# Shaping a minibinder against YdaF

The starting design is a 70-residue minibinder that lays two helices across strands and neighbouring loops of its target, the putative ribosomal N-acetyltransferase YdaF from Pseudovibrio.

Target sequence: MFPQLTTDRLVLREVQHGDLTSLCKHINNYKIAKMLSHVPFPYTREDGEWWVSHSIESPLSTQTAWVLDHLGEFLGVVSVLDTLGEEPFLGYWVAEPHWNQGFASEAVAEAIRYCFEQLQLKRLYSSALSENEASLRVLRKSGFKDYGIGTASPRARQGEELETTKLHLTKQEWEAEFLDIHLPNQ

Starting binder: MTEIEFLKEAITSVGKALLALKILRRFLRENPSEENEELLKKVEEAIKIHKEIDRELFKMYPAEVDKEEQ

Predicted complex (target, then binder):
């Protein structure tokens, strides 16, 4: 059963075929696509059909993708990849009209909580282009710590090789910083 | 010291080297010549080796070493 999650403002729900139009509308945006490794630009309906079907059909351990749903509106995606592997990886994007309203941080925090409490993962990983200050701020605010530098060649940037910042977060670090906030009395 | 600080510095240094090598690889692929093809072979091997080192440094990074073994 898909692990639907709820935050103060969001339902983090399973991807549906009905999301296709909203997905394509929002991710067909160079400001977003240029920051994501695997998103082409321009983003076609065929690209969206593939991704929607892939998300629905994938084993959850390969990809768990949540739509950020605010009062029925599609706001973006948060996902965790490879949760049975050595490098469980969290990624996300938020539609441009909804930036700077705390939705990314809210969604990322809940996905992290699910990974550590329900899945009992020991560590989570993430990365962002080093130039993507907004994404790095969200990840660092959520508890991720820098541990190195990597590279990416985003599909939207036509072979440009770019620096990434590598981040990780252990369950122990997360529990020390965030658990009491979410469980004030037990 | 700070084995953790050393590992972070090593991971960062290897990552920066990979970036430089990948930029050079792109240039050589876009500007073929007999000399550039020979250099490209060396750059491809260097990239492979640096990726292997990066993965090994990743495994050494001890955020929860005790819990990983238990």
């Amino acid at each position: 059963m898909f692990p639907q999650l709820t935050t103060d403002r969001l339902v983090l729900r399973e991807v549906q075929h009905g999301d296709l139009t909203s997905l394509c509308k929002h991710i067909n945006n160079y400001k977003i696509a240029k920051m994501l490794s695997h998103v082409p630009f321009p983003y076609t309906r065929e690209d969206g059909e593939w991704w929607v079907s892939h998300s629905i059909e994938s084993p959850l351990s390969t990809q768990t993708a949540w739509v950020l749903d605010h009062l029925g509106e599609f706001l973006g995606v948060v996902s965790v990849l490879d949760t049975l592997g050595e490098e469980p990886f969290l990624g996300y994007w938020v539609a441009e009209p909804h930036w700077n309203q705390g939705f990314a941080s809210e969604a990322v925090a809940e996905a992290i909580r699910y990974c550590f409490e329900q899945l009992q993962l020991k560590r989570l990983y993430s990365s962002a282009l080093s130039e993507n200050e907004a994404s790095l701020r969200v990840l660092r605010k959520s508890g991720f710590k820098d541990y190195g530098i990597g590279t990416a060649s985003p599909r939207a940037r036509q072979g440009e090789e770019l620096e990434t910042t590598k981040l990780h977060l252990t369950k122990q670090e997360w529990e020390a910083e965030f658990l009491d906030i979410h469980l004030p009395n037990q | 010291m700070t084995e953790i600080e050393f590992l972070k510095e090593a991971i960062t240094s290897v990552g920066k080297a990979l970036l430089a090598l990948k930029i050079l690889r792109r240039f050589l692929r876009e500007n073929p010549s007999e000399e550039n093809e020979e250099l490209l072979k060396k750059v491809e091997e260097a990239i492979k080796i640096h990726k292997e080192i990066d993965r090994e440094l990743f495994k050494m990074y001890p955020a929860e070493v005790d819990k990983e073994e238990q």

On the binder's first helix, Lys8 and Ile11 rest against target Tyr147, Thr12 meets Ile149, and Leu19 lies across Thr151 and residues 161–163. Binder Lys22, Arg25 and Arg26 make polar contacts with target Thr151 and the 158–161 loop. On the second helix, Asp54 pairs with target Lys166, while Phe58 and Tyr61 both contact target Tyr147.

All structures and binding outcomes here are computed, and none has been checked by measurement. Each trial alters the binder and is compared with the reference, the best design up to that point.

## Trial 1: Pro62Val

Q: What does valine do in place of this second-helix proline?

A: It gives a large predicted gain and enters the reference. Pro62 has no lasting target contact, and Val62 only grazes target Arg123 and Tyr125. Nearby, binder Tyr61 gains a hydrogen bond to target His168, Val65 settles against that histidine, and Glu69 forms a backbone hydrogen bond with target Gln172. Removing proline probably lets the helix continue more regularly along the target.

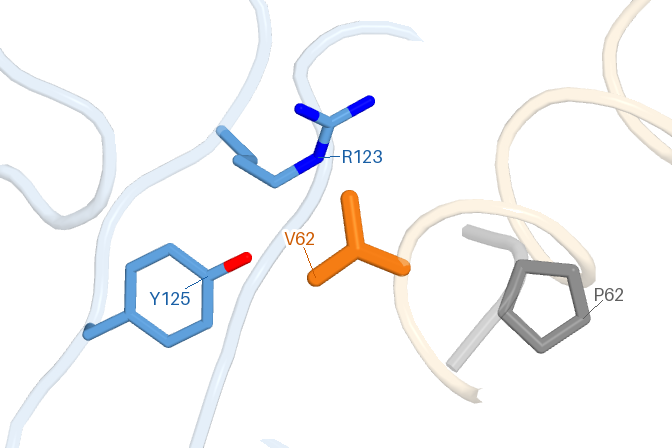
Pro62Val near target Arg123 and Tyr125, with the old binder laid onto the new pose (old side chain gray, new orange, target residues blue). Here and below, any dashes link polar atoms that lie close in one sampled model; the text follows the consensus of the predictions, so the two can differ.

## Trial 2: Glu38Lys

Q: Does reversing this charge on the second helix matter?

A: Computed binding is essentially unchanged, and Glu38 stays. Neither side chain keeps contact with the target, which likely explains the indifference.

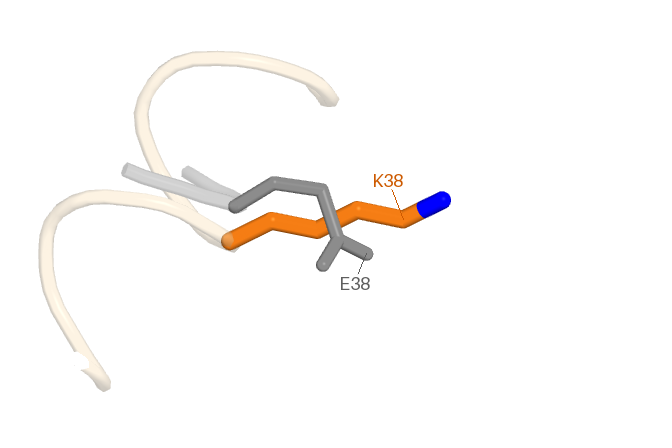
Glu38Lys, with no target residue close enough to draw.

## Trial 3: Thr12Met

Q: How does a longer side chain fare at position 12?

A: It is predicted to destabilize the complex greatly. Methionine still meets target Ile149, but binder Val65 and Glu69 lose their contacts with target His168 and Gln172. The extra length may shift how the binder sits.

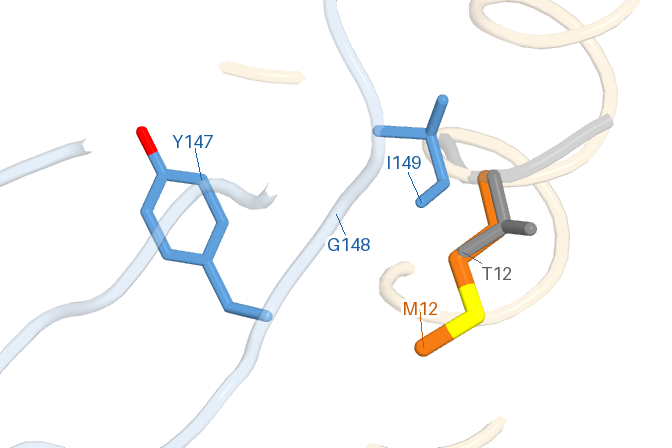
Thr12Met beside target Tyr147, Gly148 and Ile149.

## Trial 4: Ser13Ala

Q: What follows from removing this first-helix hydroxyl?

A: Computed binding goes up sharply, and Ala13 joins Val62 in the reference. Neither residue holds a target contact, so the contacts offer no explanation. Alanine favors helices more than serine does and may steady the fold.

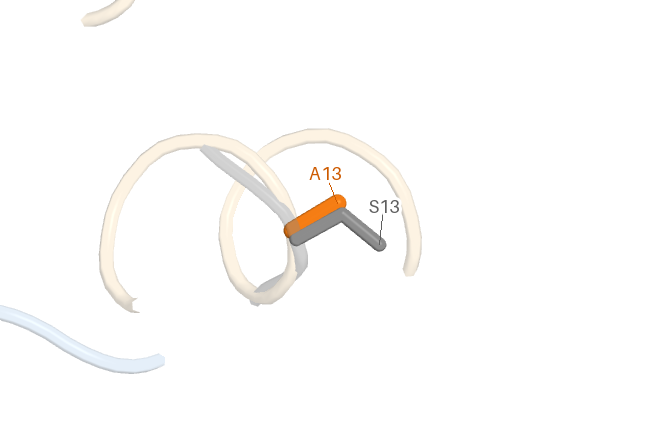
Ser13Ala, with no target residue near enough to show.

## Trial 5: Leu18Phe

Q: What happens with an aromatic ring at position 18?

A: The variant is far inferior by the score. Both leucine and phenylalanine merely brush target Thr151. The ring adds bulk without adding contact and may be hard to accommodate.

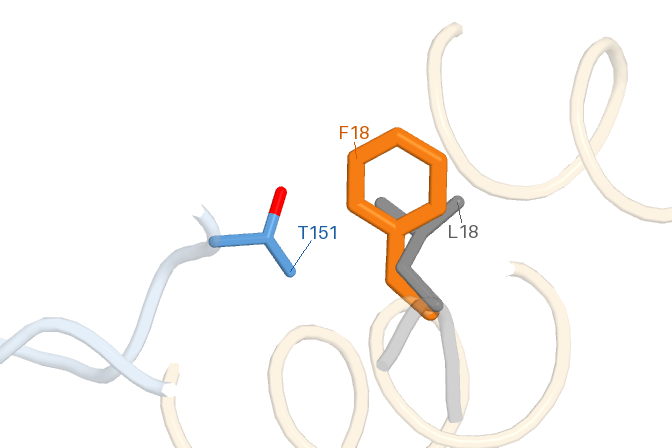
Leu18Phe next to target Thr151.

## Trial 6: Phe58Tyr

Q: What is the effect of adding a hydroxyl to this ring?

A: A large predicted loss results. Phe58 nestles among target Glu87, Tyr125 and Tyr147, whereas tyrosine gives up Tyr125. Binder Val65 also leaves target His168, although Lys8 gains a hydrogen bond to the backbone of target Asp146. The hydroxyl plausibly displaces the ring from a snug site.

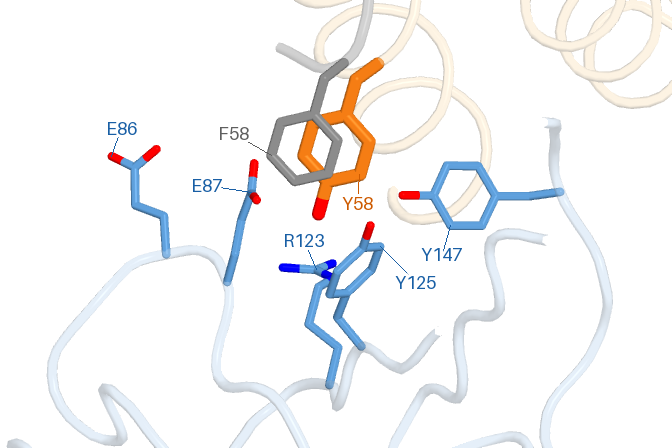
Phe58Tyr among target Glu86, Glu87, Arg123, Tyr125 and Tyr147.

## Trial 7: Lys22Tyr

Q: How does tyrosine compare with this first-helix lysine?

A: Computed binding drops steeply. Tyrosine still lies against target Thr151 and Glu161 but lacks lysine's hydrogen bond to Thr151. Losing that bond, along with a positive charge beside a glutamate, is the likely cost.

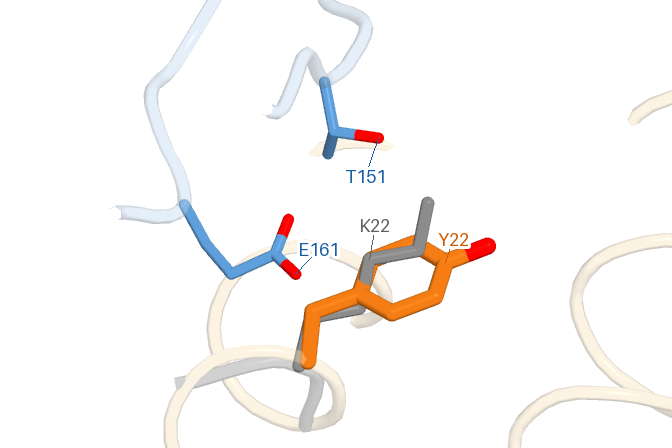
Lys22Tyr with target Thr151 and Glu161.

## Trial 8: Tyr61Phe

Q: What is the effect of taking the hydroxyl off this ring?

A: It is predicted to stabilize the complex, and Phe61 is carried forward. The ring remains against target Tyr147 and His168, while its hydrogen bond to His168 disappears, as does binder Val65's contact there. Lost contacts do not explain a gain, but the bond may not have repaid the cost of drawing a hydroxyl out of water.

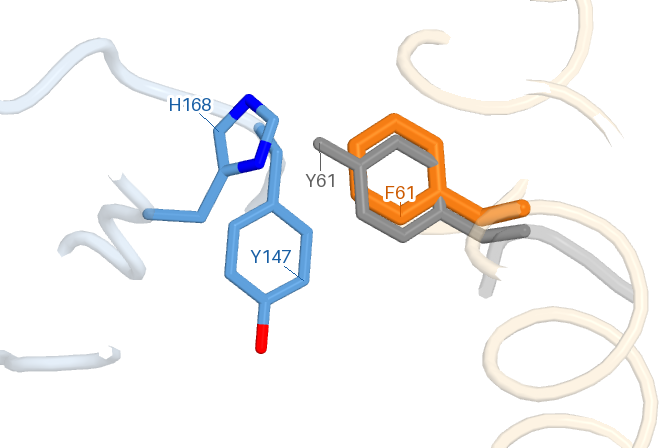
Tyr61Phe beside target Tyr147 and His168.

## Trial 9: Arg26Ser

Q: What does a short polar residue do at position 26?

A: It is inferior by the score. Arginine rests on target Gly159 and hydrogen-bonds to the backbone of Gln158 and Gly159. Serine only skims target Gly159 and Glu161, apparently too short to hold the loop.

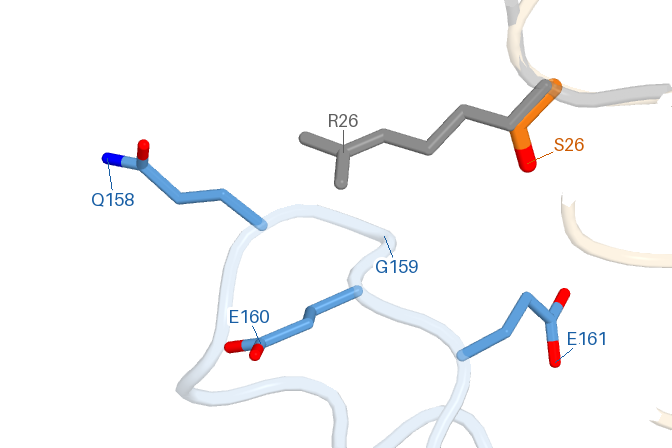
Arg26Ser at the target loop of Gln158, Gly159, Glu160 and Glu161.

## Trial 10: Lys22Ser

Q: And what does serine do at position 22?

A: Computed binding goes down, though less than with tyrosine. Serine keeps contact with target Glu161 but loses both the packing and the hydrogen bond at Thr151. Both replacements carry a hydroxyl, yet neither reproduces the bond, suggesting that lysine's flexible reach and charged tip matter.

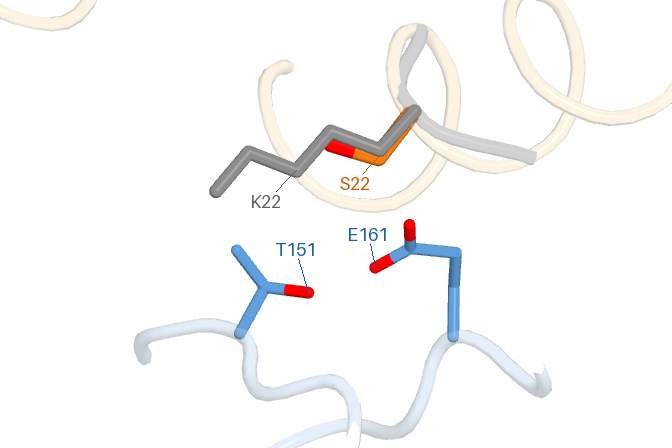
Lys22Ser with target Thr151 and Glu161.

## Trial 11: Arg26Glu

Q: What comes of reversing the charge at position 26?

A: The predicted loss is large. The hydrogen bonds to the backbone of target Gln158 and Gly159 vanish, and the new carboxylate sits near target Glu161. Repulsion between the two acids would explain why this costs more than serine.

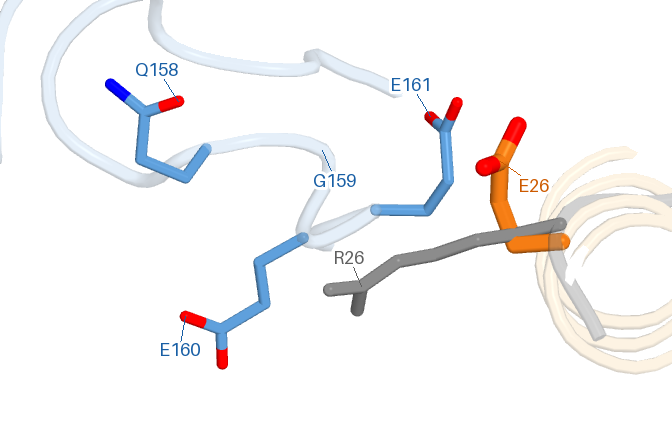
Arg26Glu facing target Gln158, Gly159, Glu160 and Glu161.

## Trial 12: Glu45Ala

Q: Does trimming this second-helix glutamate make a difference?

A: The two designs are about level by the score, so the reference stands. Position 45 has no persistent target contact with either residue, and here alanine brings no evident benefit.

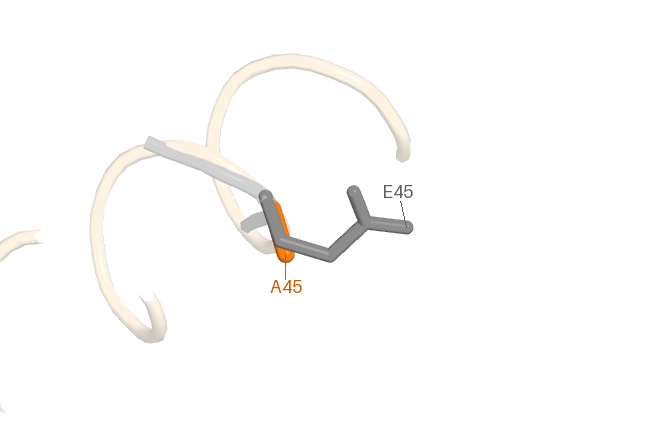
Glu45Ala, with no target residue within drawing range.

## Trial 13: Leu18Trp

Q: How does tryptophan fare at position 18?

A: It brings a large predicted loss. Leucine lightly touches target Thr151, but the tryptophan variant cannot be placed reliably on the target, so its contacts are unknown. Together with phenylalanine, it suggests there is little room for a ring.

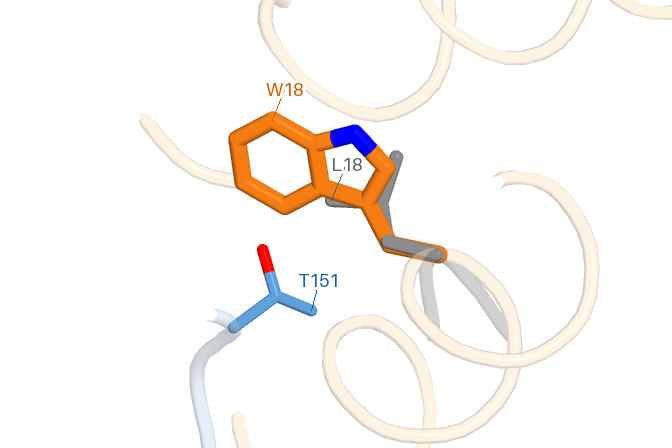
Leu18Trp near target Thr151, with the variant laid onto the earlier design's pose.

## Trial 14: Leu18Ile

Q: What about leucine's isomer at the same position?

A: Computed binding holds roughly steady, and Leu18 is retained. Isoleucine makes the same glancing contact with target Thr151. Size seems to matter more here than where the side chain branches.

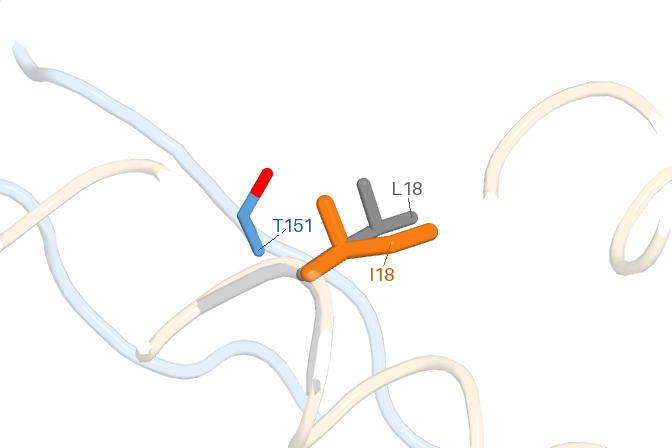
Leu18Ile next to target Thr151.

## Trial 15: Ile11Val

Q: What does removing one carbon do at position 11?

A: The change is predicted to be about neutral and is not kept. Valine covers target Tyr147 and Gly148 as isoleucine does, so either appears sufficient. A new salt bridge between binder Arg55 and target Glu87 brings no net advantage.

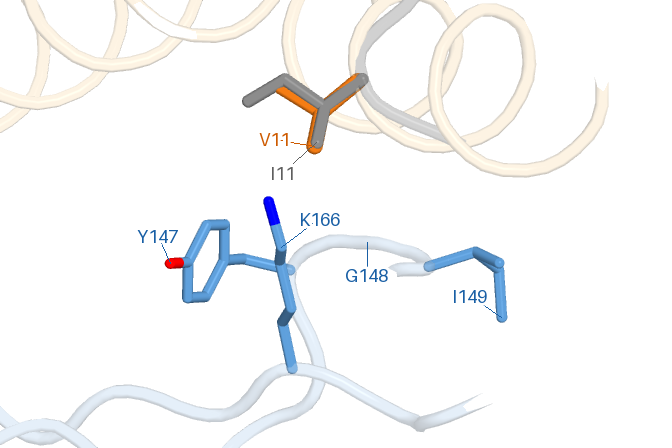
Ile11Val with target Tyr147, Gly148, Ile149 and Lys166.

## Trial 16: Thr12His

Q: How does histidine compare with threonine at position 12?

A: It is predicted to destabilize the complex severely. Histidine still contacts target Ile149, and binder Lys16 even gains a salt bridge with target Glu163. These contacts do not account for the loss, but methionine's similar result suggests that the site prefers a compact residue.

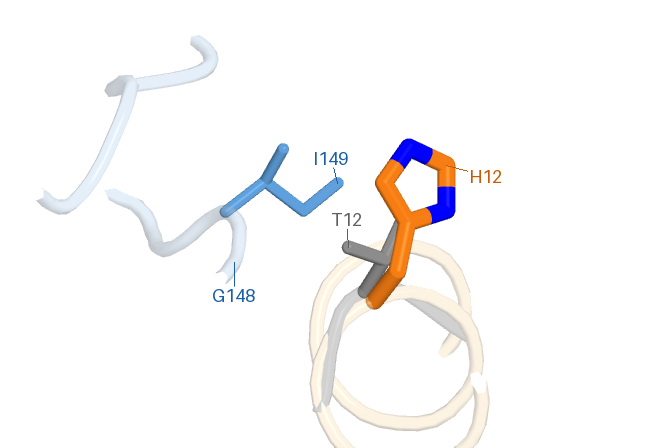
Thr12His beside target Gly148 and Ile149.

## The resulting design

The best design overall is Ser13Ala + Tyr61Phe + Pro62Val, far superior to the start by the score, with a confidently predicted interface.

Final binder: MTEIEFLKEAITAVGKALLALKILRRFLRENPSEENEELLKKVEEAIKIHKEIDRELFKMFVAEVDKEEQ

Binder Lys16 now touches target Ile149, and Val62 rests against target Arg123. Binder Asp66 forms salt bridges with target Lys122 and Arg123. Binder Glu69 hydrogen-bonds to target Thr170 and contacts Gln172, though it lies near the like-charged Glu173.

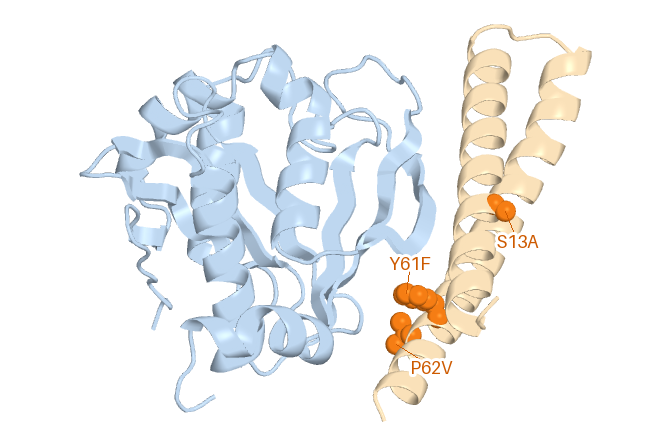
The whole final complex, with the target pale blue, the binder pale orange and side chains that differ from the start as orange spheres.

## What this target wants

The predictions favor nonpolar side chains around target Tyr147: phenylalanine over tyrosine at binder positions 58 and 61, and isoleucine or valine at 11. They favor compact threonine at 12, against target Ile149, and leucine or isoleucine at 18. Toward target Thr151 and the acidic 158–161 loop, they favor long, positive hydrogen-bond donors, namely Lys22 and Arg26.

Binder Lys8, Leu19, Arg25 and Asp54 also carry the modelled interface, although no trial varies them. Ala13 and Val62 are both favored, probably because they support the helices, while positions 38 and 45 tolerate the changes tried.

The predictions argue against bulk at 12 and 18, ring hydroxyls at 58 and 61, serine or tyrosine at 22, a short or especially an acidic residue at 26, and proline at 62.